Target, a MoaD/ThiS family protein from an Aerophobetes bacterium (possibly one domain of it): MPEVLVKFYAGLKEKIGKSEVAVKANNPKEAIDALKYKLGDNFSRWVLGKDGLIKDHYVFLVNEQIVNKENLNTKKLKEGDILHIFPPIAGG

Starting binder, a 125-residue nanobody: QVQLQESGGGLVQAGGSLRLSCAASGGTSNIITMGWFRQAPGKEREFVAASNRLLGTTYYADSVRGRFTISRDNAKNTVYLEMNSLKPEDTAVYYCAASRLFSIEYFKASRASFWGQGTQVTVSS

Predicted structure:
Amino acid sequence: MPEVLVKFYAGLKEKIGKSEVAVKANNPKEAIDALKYKLGDNFSRWVLGKDGLIKDHYVFLVNEQIVNKENLNTKKLKEGDILHIFPPIAGG
Amino acid sequence: QVQLQESGGGLVQAGGSLRLSCAASGGTSNIITMGWFRQAPGKEREFVAASNRLLGTTYYADSVRGRFTISRDNAKNTVYLEMNSLKPEDTAVYYCAASRLFSIEYFKASRASFWGQGTQVTVSS
């Protein structure tokens, strides 16, 4: 399984307590699941909805590209990929 | 197909002000960066200013810093360029550009996904 780096942005860094975390995953859905197990309820509370998916209006990227919910299981990750998680921007 | 529509160009005296607008339409949900480039006659197209909605940052070419202000209305997918203290050397065709690619660097022309047709700005001395 490739190792990828997950970066948290804006106020999410403070809520998670880290600006970045490394996980092993083959696709974005597995990366999200790995973060849940590694970071526990602190990650789940701020990032995940009750369905276990990323909350609406958060932006999730692999490297330079946005990944939508329908592509979480199908996007293939590579060693050294960077995943970016942005919370919603207020007022915008 | 994303389309960019510029407006607000024209003729202005040196020291004057203009406000350019660029509205994006057609499949705009993943546009991350919007900005402006300009091209004077006989010169290469150069970066002017950009706004990255994910980082919440703005970028300016050194030649316009302090005189131009970029702002963005994400709900309307529209970017504005307020140009103050205009100089004859600001005379150019101004092009709106947009990108779906995320980057922490300034907005390079090679990374633009979409371009407008351009609007002429002429600054008389």
């Amino acid at each position: 399984m490739p190792e990828v780096l997950v970066k948290f942005y804006a106020g999410l860094k403070e809520k998670i307590g880290k600006s970045e975390v490394a996980v092993k995953a083959n696709n974005p859905k597995e990366a999200i699941d790995a973060l849940k197990y590694k970071l526990g309820d602190n990650f789940s509370r701020w990032v995940l909805g009750k369905d276990g998916l990323i909350k609406d209006h958060y932006v999730f990227l692999v490297n330079e590209q946005i990944v939508n919910k329908e592509n979480l299981n199908t996007k293939k990750l590579k060693e050294g990929d960077i995943l970016h998680i942005f919370p919603p921007i207020a007022g915008g | 197909q994303v389309q960019l529509q510029e407006s607000g160009g024209g003729l202005v005296q040196a020291g004057g002000s203009l406000r350019l607008s660029c509205a994006a339409s057609g499949g705009t949900s993943n546009i991350i960066t919007m900005g402006w480039f300009r091209q004077a006659p006989g010169k290469e197209r150069e970066f002017v200013a950009a706004s990255n909605r994910l980082l919440g940052t703005t970028y300016y070419a050194d030649s316009v810093r302090g005189r131009f202000t970029i702002s963005r209305d994400n709900a309307k997918n529209t970017v504005y360029l307020e140009m103050n203290s205009l100089k004859p050397e600001d005379t150019a065709v101004y092009y709106c550009a947009a990108s779906r690619l995320f980057s922490i660097e300034y907005f390079k022309a090679s990374r633009a996904s979409f371009w407008g047709q351009g609007t002429q700005v002429t600054v008389s001395s």

The site comprised target strand residues Y9, V59, L61, H84 and F86 and loop residues N63, E64, Q65, I66, N68 and I89. The starting binder met it with N30 and I32 in CDR1, L54 and L55 in CDR2, and F102 and R111 in CDR3. Numbering is sequential along each chain and follows no antibody scheme.

No binder was made or assayed; all structures and binding effects were predicted. Each mutant was built on, and compared with, the running best, initially the starting design.

## Mutant 1: N30W and R53M

Binder N30 rested against target I66, while binder R53 grazed target V59, I66 and I89. Predicted affinity decreased sharply, and the mutant was set aside. It could not be placed reliably on the target. A bulky tryptophan may have crowded I66, though losing the arginine could also have mattered.

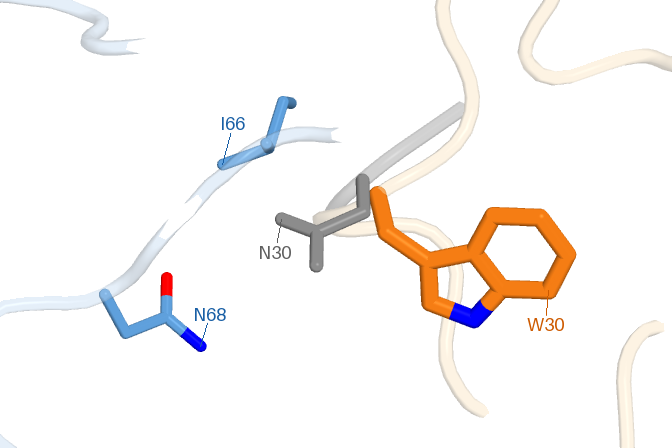
N30W near target I66 and N68, overlaid on the earlier pose, with the old side chain gray, the new one orange and target residues blue. In every panel, a dashed line is a polar contact in that particular model; the text goes by what most predictions agree on, which may be fewer bonds.

## Mutant 2: L54A and L101W

Binder L54 sat against target V59, L61 and F86; binder L101 only brushed target E64 and Q65. The pair was strongly disfavored by the calculation and dropped, with no dependable binding geometry. Alanine was probably too short to cover that hydrophobic patch, although the tryptophan may have contributed.

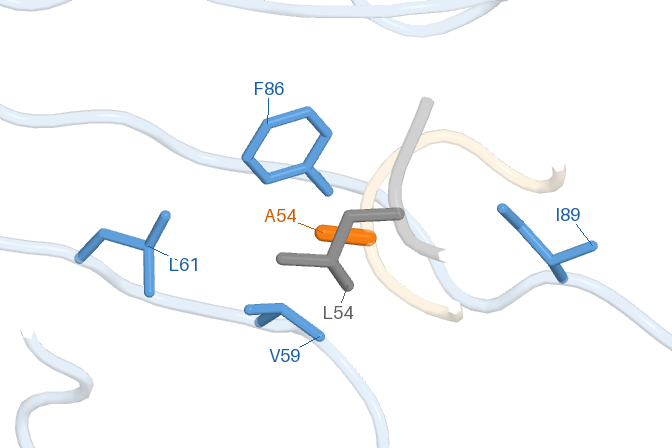
L54A beside target V59, L61, F86 and I89.

## Mutant 3: N30I and R53P

The binder residues touching target I66, N30 directly and R53 marginally, became isoleucine and proline. A large predicted loss left the running best unchanged. The complex was unresolved, perhaps because proline restricted the CDR2 backbone or isoleucine fitted poorly.

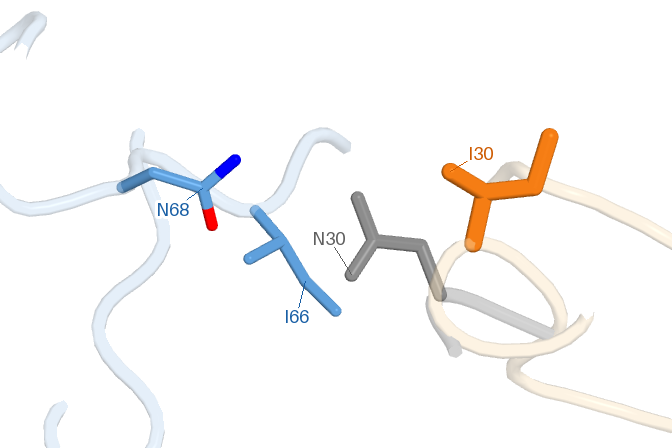
N30I overlaid on the earlier pose, near target I66 and N68.

## Mutant 4: L55S and L101S

Serine replaced binder L55, which contacted target Y9 and F86, and binder L101, which skimmed target E64 and Q65. This was a far poorer predicted binder, with an uncertain placement, and was discarded. A small hydroxyl side chain at 55 plausibly left the aromatic rings uncovered.

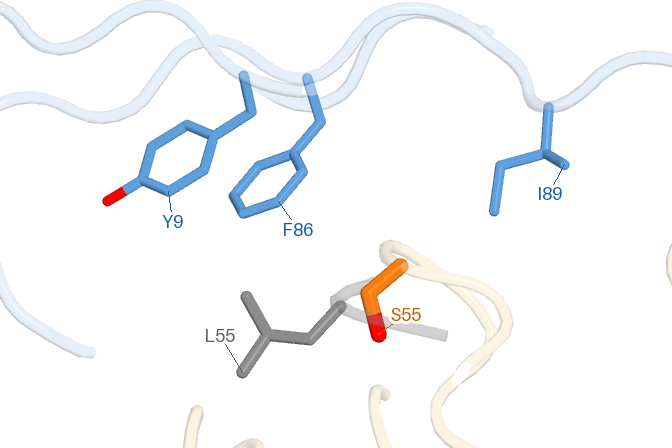
L55S beside target Y9, F86 and I89.

## Mutant 5: R53F and R111F

Binder R53 lay at the fringe of the interface, and binder R111 formed a salt bridge with target E64. The calculation strongly disfavored the two phenylalanines, and neither was kept. No trustworthy complex emerged. Removing the charge partner of E64 was one possible cause, inseparable from the change at 53.

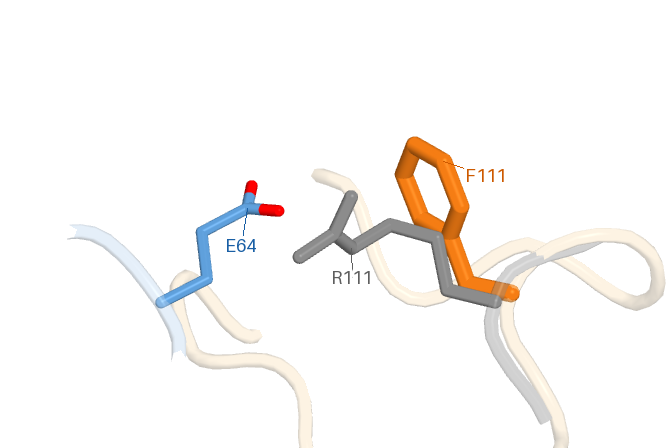
R111F overlaid on the earlier pose, near target E64.

## Mutant 6: L54K and L101M

These substitutions replaced binder L54, on target V59, L61 and F86, and the peripheral binder L101. Predicted affinity fell steeply, so the running best stood. The binding mode was undefined; burying a charged lysine against nonpolar side chains would probably have been costly.

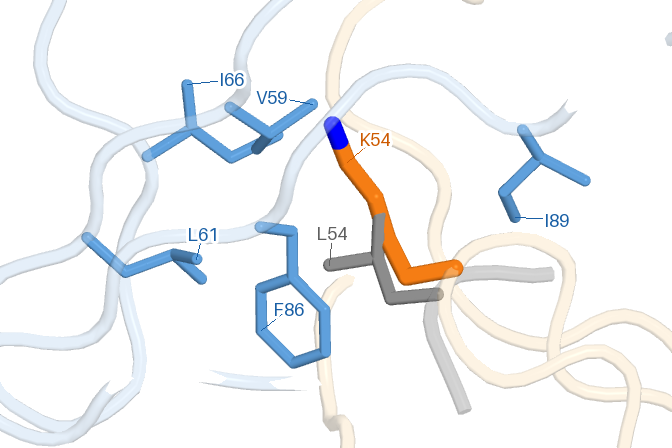
L54K overlaid on the earlier pose, among target V59, L61, I66 and F86.

## Mutant 7: N30S and F102M

Binder N30 touched target I66. Binder F102 nestled against target L61, E64, H84 and F86, and its backbone hydrogen-bonded to that of E64. The result was a large predicted loss, and the mutant was rejected. With no settled geometry, the cause was unclear, but flexible methionine may have anchored CDR3 less well.

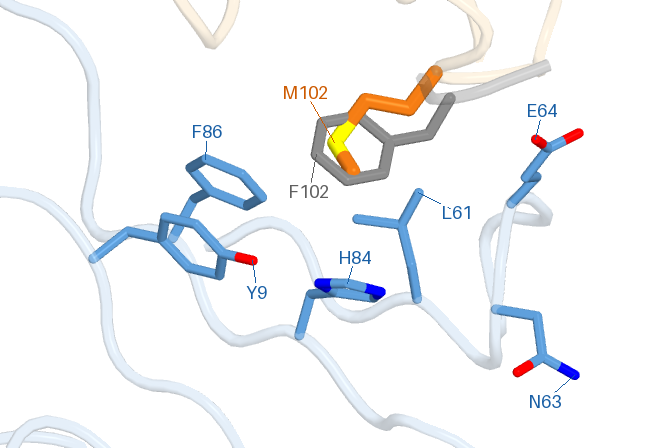
F102M beside target L61, E64, H84 and F86.

## Mutant 8: F102Q and R111K

Both binder residues engaged target E64, F102 through packing and a backbone hydrogen bond and R111 through its charge. The mutant was a much poorer predicted binder and went no further. Its position was indeterminate. Lysine preserved the charge, making the polar glutamine near target L61 and F86 the likelier problem.

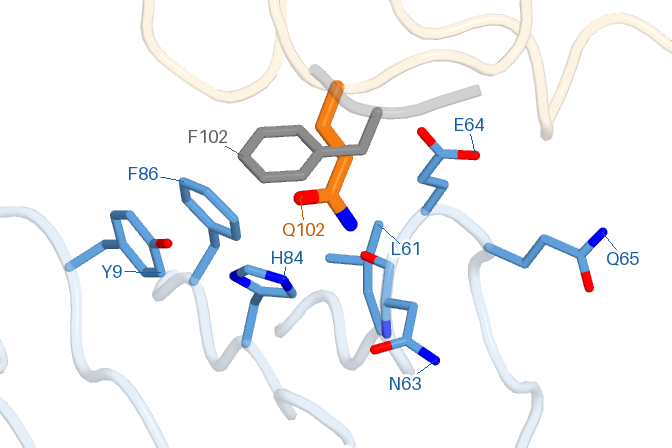
F102Q overlaid on the earlier pose, near target L61, E64, H84 and F86.

## Mutant 9: N30D and L54Y

Binder N30 adjoined target I66, and binder L54 covered target V59, L61 and F86. Predicted affinity decreased greatly, and both original residues stayed. No credible arrangement was found. Tyrosine may have been too large for the patch, and aspartate would have put a charge beside a nonpolar residue.

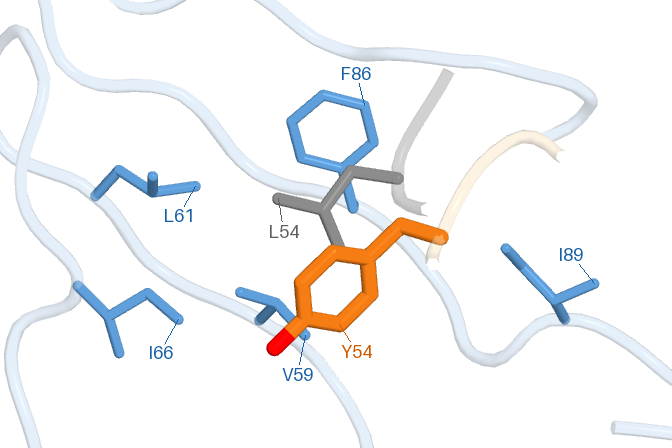
L54Y overlaid on the earlier pose, among target V59, L61, I66 and F86.

## Mutant 10: L55G and R111I

Binder L55 had leaned on target Y9 and F86, and binder R111 had paired with target E64. Heavily disfavored by the calculation, this mutant was dropped. It lacked a reliable placement, possibly because hydrophobic contact and a salt bridge were removed together.

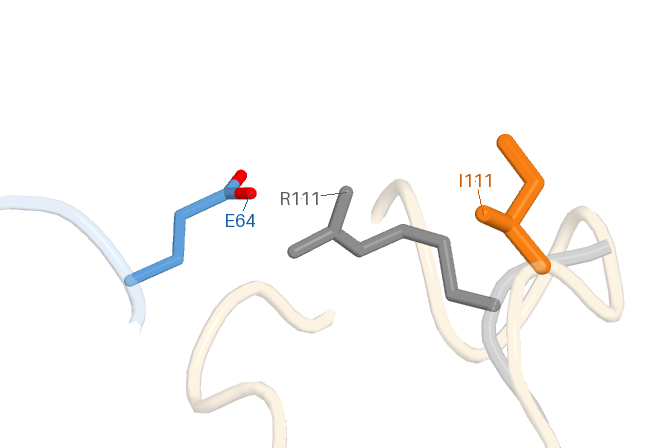
R111I overlaid on the earlier pose, near target E64.

## Mutant 11: L54Q and L55I

These neighboring binder leucines together covered target Y9, V59, L61 and F86. Replacing them brought a large predicted loss and an ill-defined complex, so they were retained. Glutamine's amide probably suited the nonpolar surface poorly, and isoleucine's branching near the backbone may also have interfered.

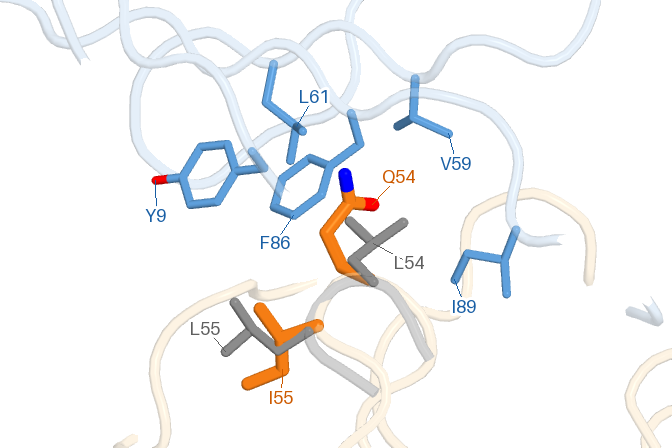
L54Q and L55I overlaid on the earlier pose, near target Y9, V59, L61 and F86.

## Mutant 12: F102I and R111K

Binder F102 contacted target L61, E64, H84 and F86, while binder R111 offset the charge of E64. Predicted affinity dropped sharply, leaving the running best in place. The docking was unreliable despite conserved hydrophobicity and charge, suggesting that shape or reach mattered at one or both positions.

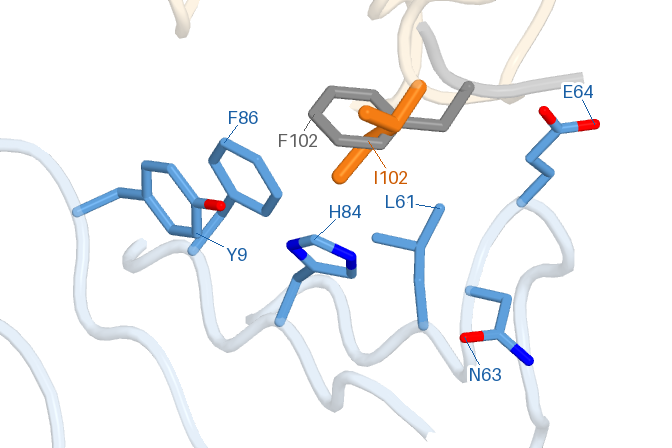
F102I beside target L61, E64, H84 and F86.

## Mutant 13: L55M and F102L

Binder L55 touched target Y9 and F86, and binder F102 lay against target L61, E64, H84 and F86. The mutant was a better predicted binder and became the running best. M55 contacted F86 but not Y9, while L102 kept the phenylalanine's partners and its backbone hydrogen bond with E64. Both side chains remained nonpolar and may have fitted better around F86, but their contributions were not separated.

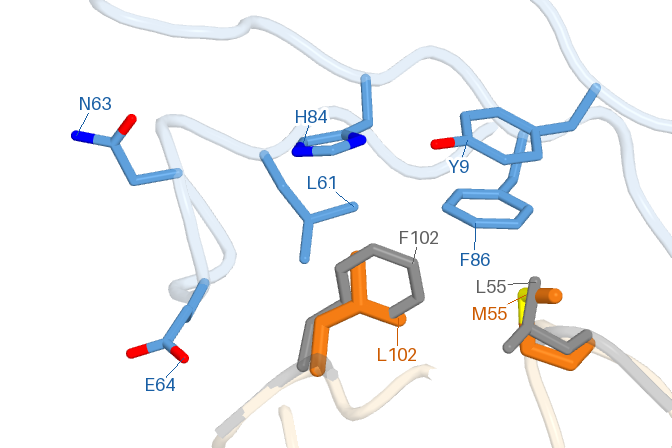
F102L and L55M with target Y9, L61, E64, H84 and F86.

## Mutant 14: N30I and L102Y

Binder N30 bordered target I66, and binder L102 occupied the surface formed by target L61, E64, H84 and F86. A large predicted loss followed, and the mutant was discarded. Its geometry was uncertain. Since phenylalanine had been accommodated at 102, tyrosine's hydroxyl was a possible cause, as was N30I, also present in mutant 3.

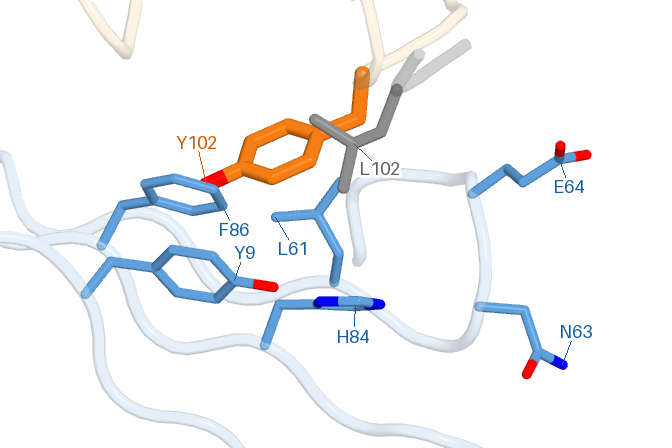
L102Y overlaid on the earlier pose, near target L61, E64, H84 and F86.

## Mutant 15: T33I and L101R

Binder T33 had no persistent target contact, and binder L101 only skirted target E64 and Q65. Predicted affinity increased, and both substitutions were carried forward. I33 also lacked steady contact, whereas R101 lay against E64. That glutamate gained hydrogen bonds involving the backbones of binder L102 and S103 and a contact with binder Y106, but lost its salt bridge to R111. CDR3 apparently resettled around E64, though either substitution could have prompted this.

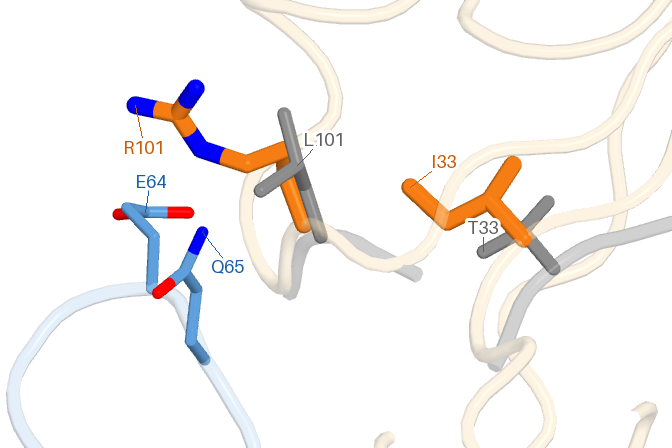
L101R and T33I, with target E64 and Q65.

## Mutant 16: R53H and S103E

Binder R53 now grazed target I66 and I89, and binder S103 hydrogen-bonded to target E64, partly through its backbone. The calculation strongly disfavored this pair, which was not adopted. No dependable complex was obtained. Glutamate at 103 would probably have repelled E64 while removing the serine hydroxyl.

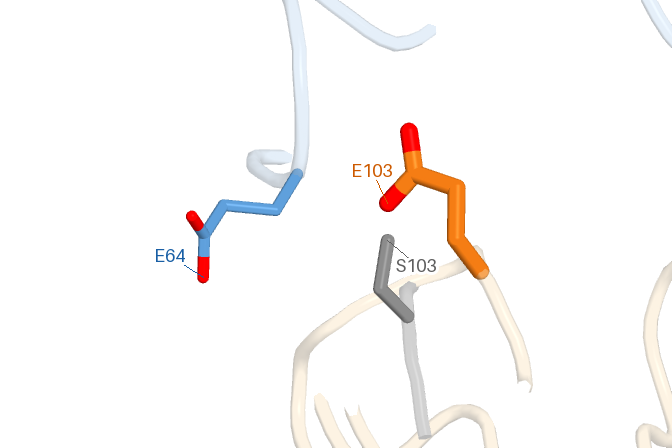
S103E beside target E64.

## Mutant 17: L102F and S103I

Binder L102 and S103 both hydrogen-bonded to target E64, and L102 also touched target L61, H84 and F86. This proved a far poorer predicted binder, without a defined placement, and the running best stood. Phenylalanine had served in the starting design, so suspicion fell on isoleucine, whose side chain cannot hydrogen-bond, although the surrounding loop had since changed.

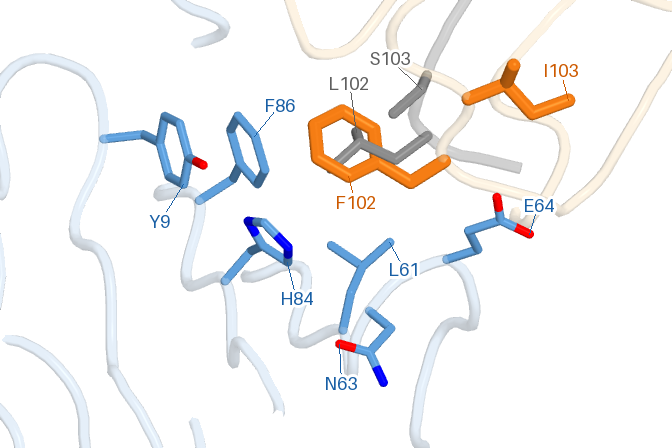
L102F and S103I near target L61, E64, H84 and F86.

## Mutant 18: R100Q and R101L

Binder R100 lightly touched target E64 and Q65, and binder R101 rested on E64. The pair gave a predicted gain and became the running best. Q100 remained marginal, and the restored L101 kept the contact with E64, so that contact did not require a positive charge. The essentially unchanged contacts did not explain the gain.

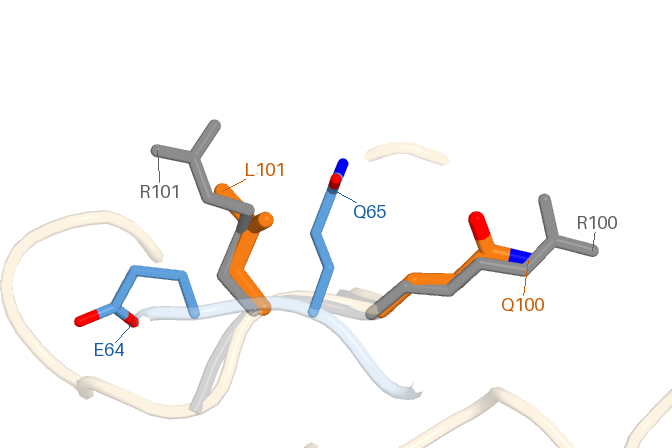
R101L and R100Q beside target E64 and Q65.

## Mutant 19: L102W and S103D

Binder L102 contacted target L61, H84 and F86 and, like binder S103, hydrogen-bonded to target E64. Predicted affinity decreased steeply, and neither substitution was kept. The binding mode was again unresolved. Tryptophan may have overfilled the space, and aspartate probably faced repulsion from E64.

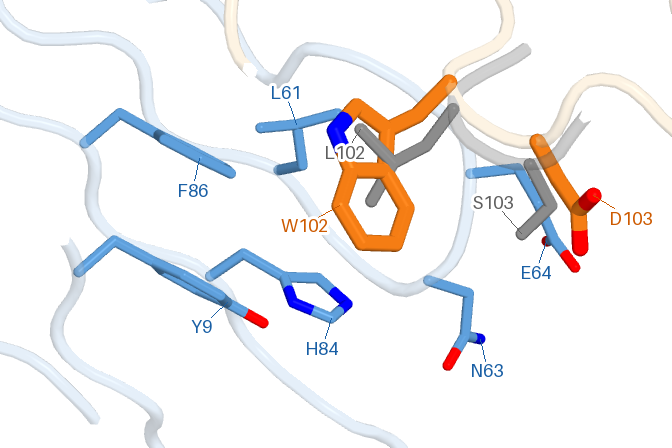
L102W and S103D near target L61, E64, H84 and F86.

## Final design and site requirements

The best design overall was mutant 18: QVQLQESGGGLVQAGGSLRLSCAASGGTSNIIIMGWFRQAPGKEREFVAASNRLMGTTYYADSVRGRFTISRDNAKNTVYLEMNSLKPEDTAVYYCAASQLLSIEYFKASRASFWGQGTQVTVSS

It differed from the start by T33I, L55M, R100Q and F102L and was a far better predicted binder, with a confidently modelled interface.

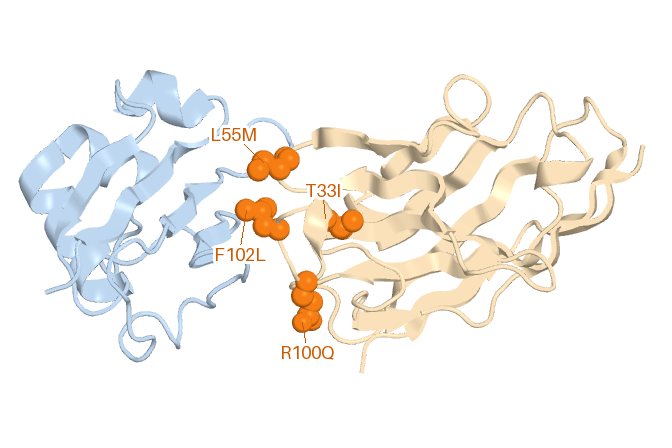
The final complex, with the target pale blue, the binder pale orange and side chains differing from the start as orange spheres.

The predictions favored medium-sized nonpolar side chains over the target's strand surface: binder L54 on V59, L61 and F86, M55 on F86, and L102 on L61, H84 and F86, with binder I32 against loop residue I66. Target E64 was the polar anchor. It was best served by hydrogen bonds from the L102 backbone and S103, flanked by binder L101 and Y106; the R111 salt bridge was dispensable in that arrangement.

Because substitutions came in pairs, the exclusions remained inferences. The calculation disfavored mutants with small, polar, charged or aromatic residues at binder position 54, serine, glycine or isoleucine at 55, and methionine, glutamine, isoleucine, tyrosine or tryptophan at 102. Every mutant altering N30 or R53 was also disfavored. At 103, the predictions favored keeping a small, neutral hydrogen-bond donor and avoiding a nonpolar or acidic side chain beside target E64.